# A minibinder for a mycobacterial carrier domain

Target, a carrier domain-containing protein from Mycobacteriaceae: MSAIRSETPVAADTSEYQELVEWLTMKVAEYVNVPPDTIGIDTALADCGIDSVSGLALCADLRYEKGFDVETTIVWDYPTIDAIAEYLVAGGEAQ

Starting minibinder, 64 residues: SAEAKVRLLIENLARDLRKKKSKKEIERYGRKFKSVFGGEMKELGVLEEFLREVDKVVEAFLNQ

Predicted starting complex, target first:
Amino acid sequence: MSAIRSETPVAADTSEYQELVEWLTMKVAEYVNVPPDTIGIDTALADCGIDSVSGLALCADLRYEKGFDVETTIVWDYPTIDAIAEYLVAGGEAQ
Amino acid sequence: SAEAKVRLLIENLARDLRKKKSKKEIERYGRKFKSVFGGEMKELGVLEEFLREVDKVVEAFLNQ
């Protein structure tokens, strides 16, 4: 069985992490209407232009496009693309 | 608790409004915020409180 999701150490599965970073970068750029290459993965999402309404849209897209059932507060709890991607690679466990 | 969720949403609204650039944007965002989050607040039984608190914050920003 592939261990891509289970038992994988946090941040050790760079292909899943990188795929999520790329997906998140494209989504954030879409929500704030800027080119994706202007989005910093360590920049606070609020400083990228994300607000609570676009954060809810991200939550919905995470649920329906990627299968992650995240709280609507995800953009404040994990305030950068890097932080969200790390959280999701860990299977959504907060530790 | 439902009251804690209202309080958190209102704090987030204030944070969002600080980044809006005009009174027109502030008013529009307040309406959108009520529309987007109102369904959940109704399910939690706190819709009236939520709507009042949104109006208070929006009014505070519009007054300056």
């Amino acid at each position: 069985m592939s261990a891509i999701r289970s038992e994988t150490p946090v941040a050790a599965d760079t292909s899943e992490y990188q795929e999520l970073v790329e997906w998140l970068t494209m989504k954030v750029a879409e929500y704030v209407n800027v080119p994706p290459d202007t989005i910093g993965i360590d920049t606070a999402l609020a400083d990228c232009g994300i607000d609570s309404v676009s954060g809810l849209a991200l939550c919905a897209d995470l649920r329906y496009e990627k299968g992650f059932d995240v709280e609507t507060t995800i953009v404040w709890d994990y305030p950068t693309i890097d932080a969200i991607a790390e959280y999701l690679v860990a299977g959504g466990e907060a530790q | 608790s439902a009251e804690a969720k209202v309080r958190l949403l209102i704090e987030n609204l204030a944070r969002d409004l600080r980044k809006k650039k005009s009174k027109k944007e502030i008013e529009r965002y307040g309406r959108k915020f009520k529309s987007v989050f109102g369904g959940e607040m109704k399910e939690l039984g706190v819709l009236e409180e939520f709507l009042r608190e949104v109006d208070k914050v929006v009014e505070a920003f519009l007054n300056q």

The site runs from the target's Asp51 along a helical stretch bearing Ser52, Val53 and Leu56, and on to Trp76. The binder faces it with helices 1 and 2.

Every structure and effect on binding here comes from computation, not experiment. Each variant mutates the binder and is compared with its parent, the best design so far.

## The two facing helices

Suppose Leu8Phe, Tyr29Trp and Phe37Ile were present. Would this be a poorer binder?

Result: Yes, a far poorer one is predicted. In the parent, Tyr29 hydrogen-bonds to the backbone of target Ser52 and Val53, Phe37 rests on target Ser52 and Leu56, and Leu8 grazes target Thr73. The variant has no reliable pose, leaving the cause unclear.

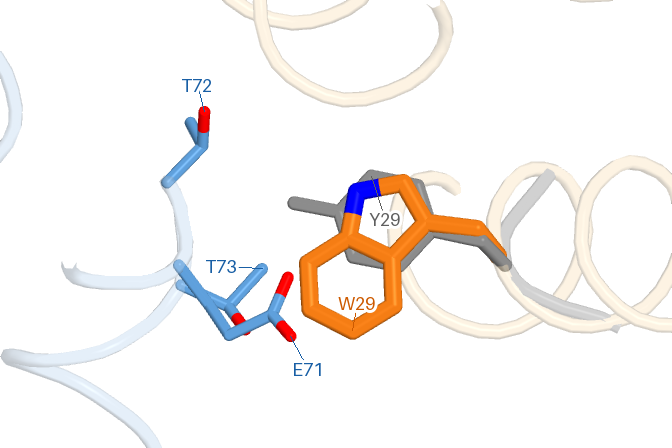
Tyr29Trp near target Glu71, Thr72 and Thr73, with the old side chain gray, the new orange and target residues blue. Only one of the repeated predictions is pictured each time, with dashes for its possible hydrogen bonds; a bond that most other predictions lack is treated as absent in the text.

Do Asn12His, Leu13Phe and Gly39Glu reduce binding?

Result: No, they increase predicted binding, and this becomes the parent. On helix 1, His12 keeps asparagine's packing against target Trp76 and adds a hydrogen bond, while binder Leu8 and Leu9 also reach that ring. Phe13 only brushes target Ser52 and Glu39 has no steady contact, so better coverage of the tryptophan may explain the gain.

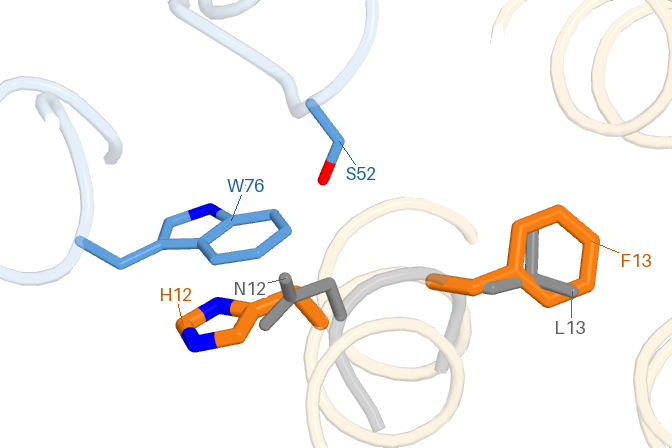
Asn12His and Leu13Phe with target Ser52 and Trp76.

Asp16Pro, Lys20Asn and Val36Leu: keep or toss, binding-wise?

Result: Toss; predicted binding worsens greatly, and placement becomes uncertain. The parent's Asp16 hydrogen-bonds to target Ser52, its loop residue Lys20 pairs with target Asp51, and its Val36 touches target Val53 and Leu56. Proline may also distort helix 1.

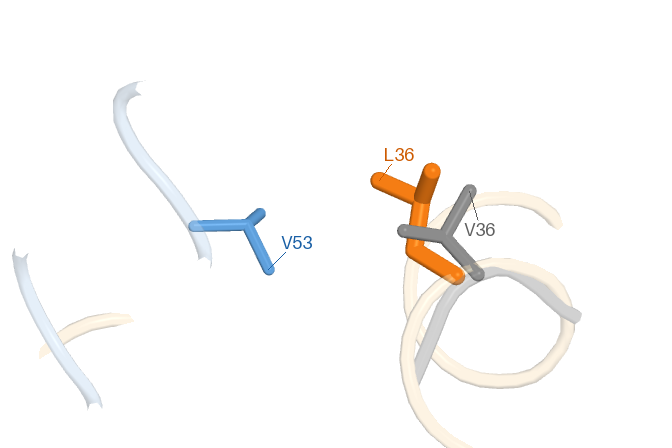
Val36Leu with target Val53.

Suppose Phe33Leu were present. Would this be a poorer binder?

Result: Yes, a poorer one is expected. Phe33, on helix 2, lies against target Ser52, whereas Leu33 merely grazes target Thr73 in a different pose. The ring may help seat this particular parent.

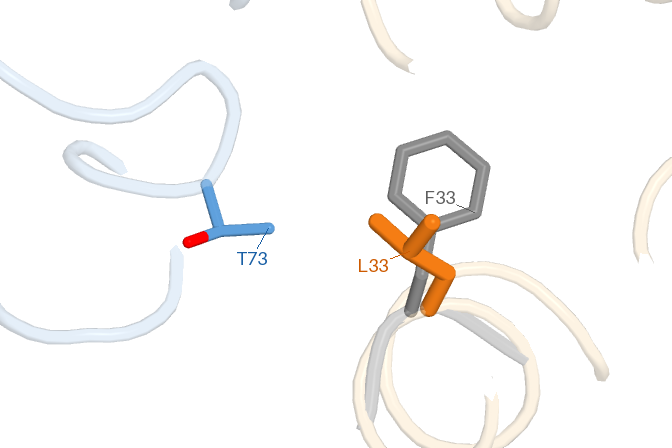
Phe33Leu with target Thr73.

## Helix 2 and the following loop

Do Lys24Glu, Glu40Leu and Met41Glu reduce binding?

Result: No, computed binding increases, and all three carry forward. Where Glu40 hardly reaches target Thr72, Leu40 nestles against target Cys59, Ala60, Arg63 and Thr72, its backbone hydrogen-bonding to the arginine. Glu41 replaces an unengaged methionine and forms a salt bridge with that same arginine. Position 24 stays off the interface, so nonpolar packing and charge pairing are the likely contributors.

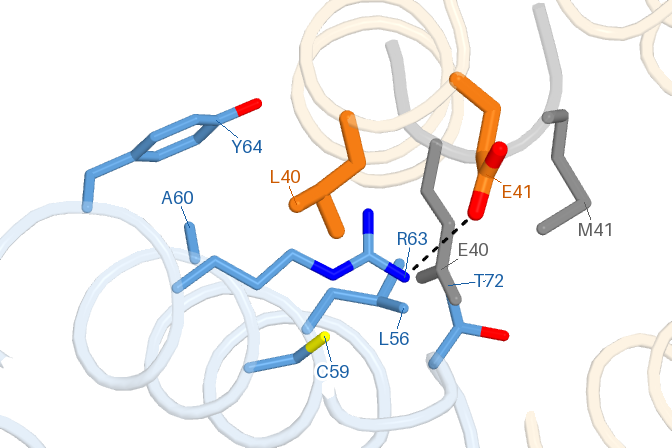
Glu40Leu and Met41Glu with target Cys59, Ala60, Arg63 and Thr72.

Leu8Tyr, Phe33Val and Glu41Asp: keep or toss?

Result: Toss; modelled binding worsens sharply. Tyr8 adds contact with target Trp76, but Val33 loses target Ser52 and Leu56, retaining only Val53, and Asp41 loses the salt bridge. Both shorter side chains seem to lack the necessary reach.

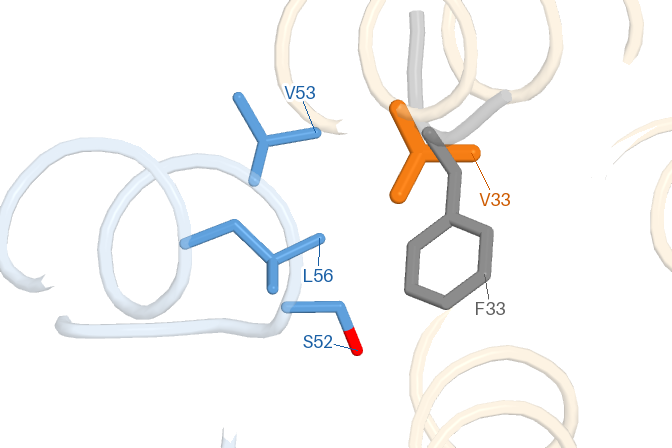
Phe33Val with target Ser52, Val53 and Leu56.

Suppose Tyr29Phe were present. Would this be a poorer binder?

Result: No, a better one is predicted, and it becomes the parent. The ring still lies against target Asp51 and Val53, though its hydrogen bonds go with the hydroxyl. Perhaps those bonds do not repay the cost of stripping water from a polar group.

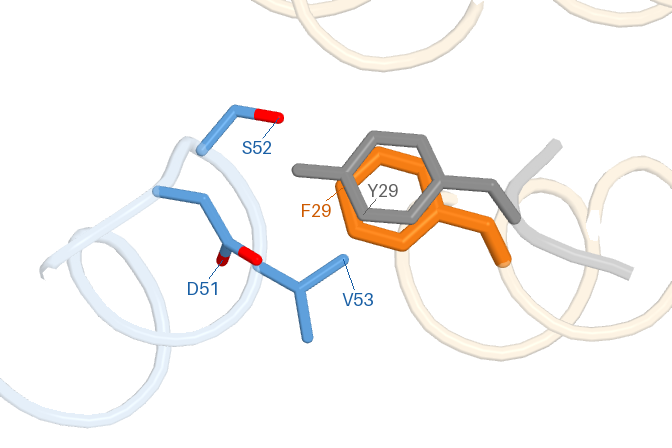
Tyr29Phe with target Asp51, Ser52 and Val53.

Do Phe33Tyr, Phe37Gln and Glu39Asp reduce binding?

Result: Yes, predicted binding falls steeply, with no dependable pose. Both parent phenylalanines touch target Leu56, while Glu39 skims target Tyr64. Polar groups probably suit the leucine's greasy surface poorly.

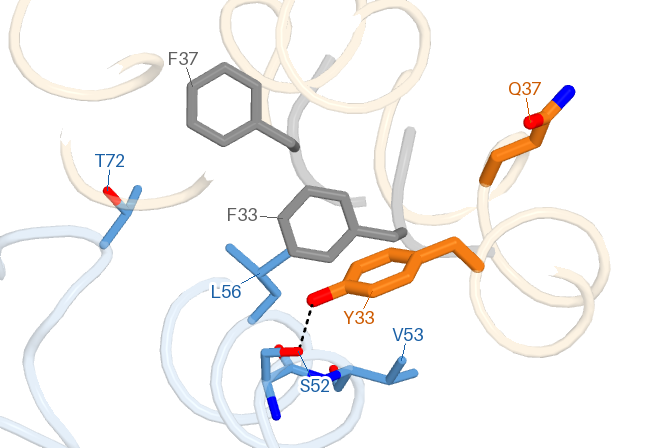
Phe33Tyr and Phe37Gln with target Ser52, Val53, Leu56 and Thr72.

## Polar contacts and their nonpolar neighbors

Glu3Lys, Asp16Glu and Val36Phe: keep or toss?

Result: Toss; computed binding is far worse, and the pose is doubtful. Glu3 has no steady contact to lose. Lengthening Asp16 could spoil its hydrogen bonds to target Ser52, and a ring replacing Val36 could alter packing at target Leu56, but neither effect is isolated.

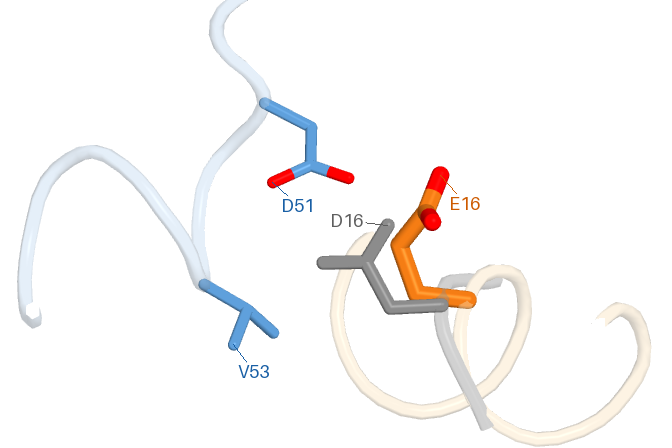
Asp16Glu with target Asp51 and Val53.

Suppose Lys5Gly, Lys32Ser and Phe37Thr were present. Would this be a poorer binder?

Result: Yes, a much poorer one is predicted, with no trustworthy placement. In the parent, Lys5 forms a salt bridge with target Glu71, Lys32 touches target Val53, and Phe37 covers target Leu56. The smaller replacements probably forfeit these contacts, and glycine may loosen helix 1.

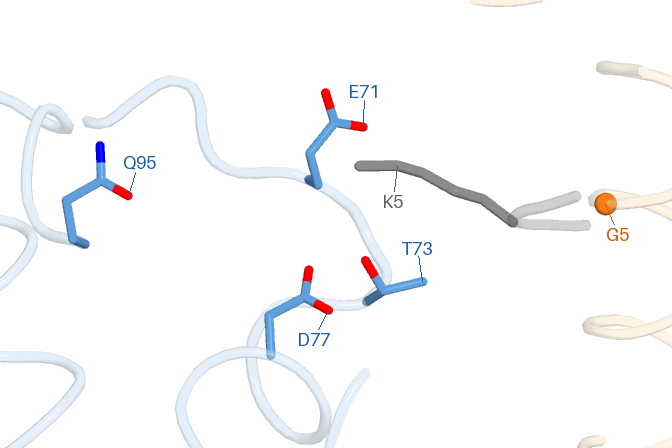
Lys5Gly with target Glu71, Thr73 and Asp77.

Do Asp16Asn, Phe33Ile and Leu40Ser reduce binding?

Result: Yes, modelled binding drops greatly, and no clear pose emerges. The parent's Asp16 and Phe33 both engage target Ser52, and its Leu40 fills the patch around target Cys59. Serine is probably too small and polar for that patch, though any of the mutations could contribute.

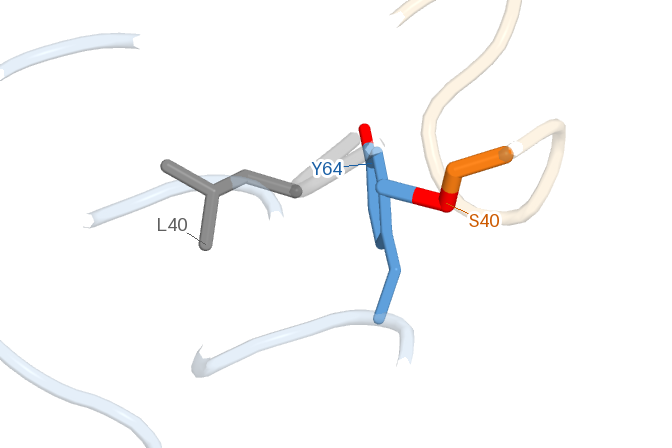
Leu40Ser with target Tyr64.

His12Glu and Leu40Glu: keep or toss?

Result: Toss; predicted binding is much weaker, and the pose is unresolved. Acids replace the ring against target Trp76 and the leucine beside target Cys59. Burying charge is costly, perhaps especially against an already acidic target.

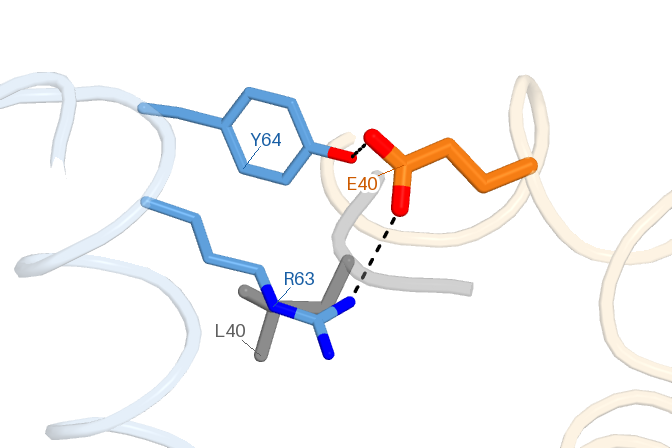
Leu40Glu with target Arg63 and Tyr64.

## Around target Val53 and Trp76

Suppose Arg7Lys and Phe33Leu were present. Would this be a poorer binder?

Result: No, a better one is predicted, and it becomes the parent. Leu33 keeps phenylalanine's contacts with target Ser52, Val53 and Leu56, while position 7 has no steady contact. Binder Leu8 gains target Trp76 and binder Phe37 gains target Thr72, although binder His12 loses its hydrogen bond. Phe33Leu alone fares worse in an earlier parent, so the intervening mutations, or Lys7, may help accommodate it.

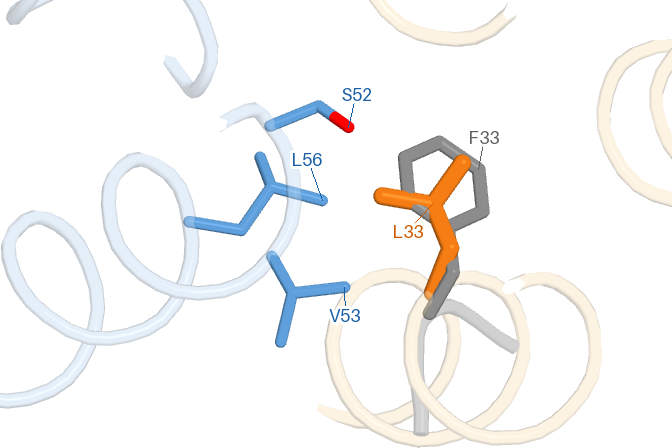
Phe33Leu with target Ser52, Val53 and Leu56.

Do Leu8Ile, His12Phe and Asp16Arg reduce binding?

Result: Yes, computed binding falls sharply, without a credible pose. The parent's Leu8 and His12 both lie against target Trp76, and its Asp16 hydrogen-bonds to target Ser52. Arginine might seem to suit nearby target Asp51, but probably cannot reproduce those short bonds.

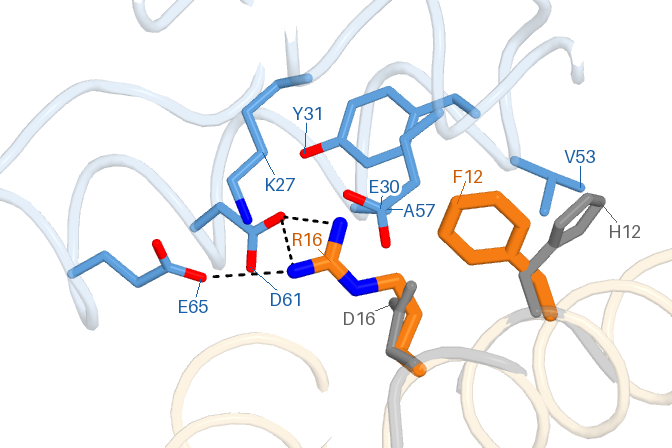
Asp16Arg and His12Phe with target residues including Glu30, Tyr31, Val53 and Asp61.

Lys32Glu: keep or toss?

Result: Toss; this one mutation makes predicted binding far worse and the pose uncertain. Lys32 rests against target Val53, close to target Asp51. That packing alone hardly explains so large a loss; repulsion from the acidic target might.

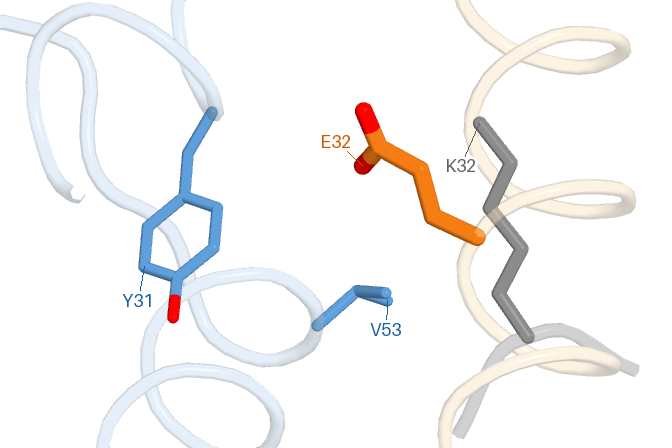
Lys32Glu with target Tyr31 and Val53.

## Around target Leu56 and Thr72

Suppose Leu9Val, His12Glu and Leu40Glu were present. Would this be a poorer binder?

Result: Yes, a far poorer one is expected, with no settled pose. The two acids again replace packing side chains, and shortening Leu9 may further weaken contact with target Thr73 and Trp76.

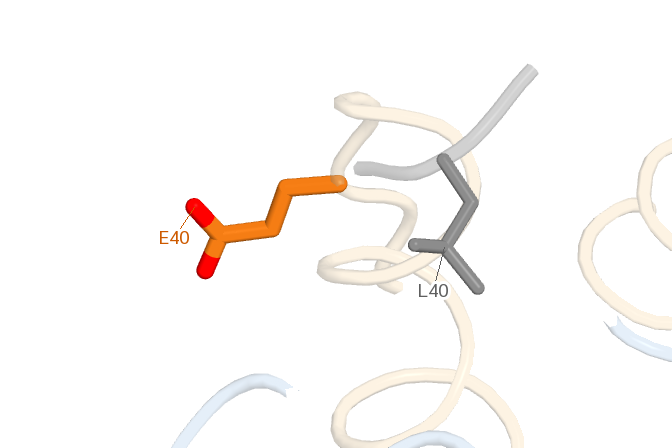
Close-up of Leu40Glu.

Do Phe37His and Leu40Glu reduce binding?

Result: Yes, modelled binding drops steeply, and placement is unreliable. The parent's Phe37 and Leu40 both press against target Leu56 and Thr72. Polar replacements probably break up this largely nonpolar cluster.

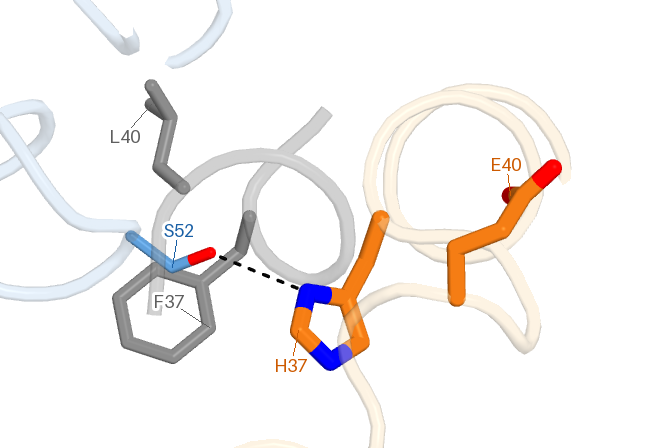
Leu40Glu and Phe37His with target Ser52.

Leu33Phe, Val36Tyr and Asn63Lys: keep or toss?

Result: Either. Predicted binding is about the same, and the parent stays. Phe33 keeps leucine's contacts, and binder position 63, on helix 3, has no steady ones. Tyr36 extends beyond target Leu56 to Val53, Ala57 and Ala60, but binder Phe37 loses target Leu56, so gains and losses may cancel.

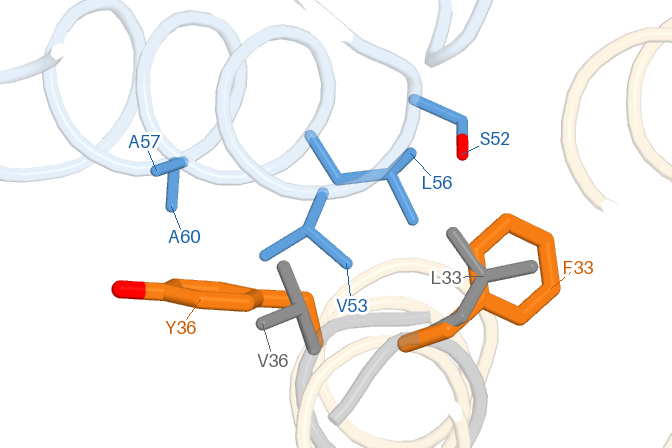
Leu33Phe and Val36Tyr with target Ser52, Val53, Leu56, Ala57 and Ala60.

Suppose Asp16Arg and Leu40Phe were present. Would this be a poorer binder?

Result: Yes, a much poorer one is predicted, lacking a firm pose. Arginine probably sacrifices the hydrogen bonds to target Ser52, and phenylalanine may overfill leucine's place beside target Cys59. Their effects cannot be separated.

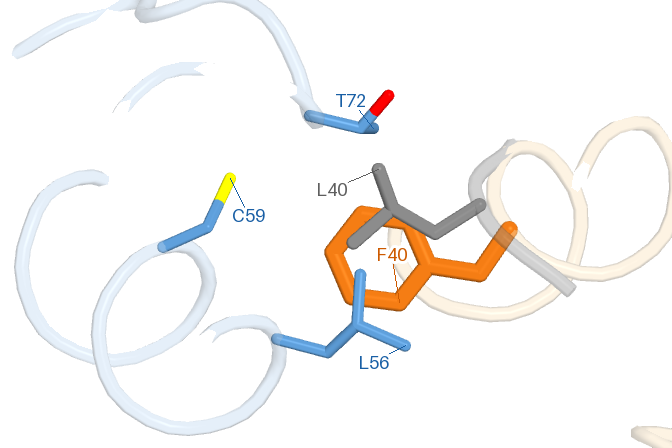
Leu40Phe with target Leu56, Cys59 and Thr72.

## The whole interface

The best design is the Arg7Lys and Phe33Leu variant, which inherits Asn12His, Leu13Phe, Lys24Glu, Tyr29Phe, Gly39Glu, Glu40Leu and Met41Glu. Its interface is confidently modelled, and its predicted binding is far better than the starting design's.

Final sequence: SAEAKVKLLIEHFARDLRKKKSKEEIERFGRKLKSVFGELEKELGVLEEFLREVDKVVEAFLNQ

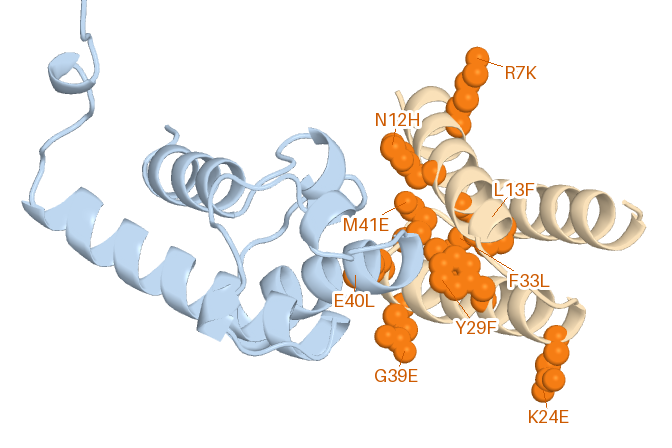
The final complex, with the target pale blue, the binder pale orange and mutated side chains as orange spheres.

The predictions favor a nonpolar face on helix 2. Binder Phe29, Leu33, Val36 and Phe37 cover the surface around target Val53 and Leu56, and binder Leu40 fits beside target Cys59, Ala60 and Thr72. Position 33 accepts leucine or phenylalanine depending on its surroundings, and position 36 accepts tyrosine in one combination.

On helix 1, they favor Leu8, Leu9 and His12 around target Trp76, Lys5 opposite target Glu71, and the short hydrogen-bond acceptor Asp16 at target Ser52.

They disfavor glutamate in place of binder Lys32. Replacing Asp16, shortening Glu41, or putting polar side chains at 37 or 40 also looks risky, although that evidence comes from mutations made in combination.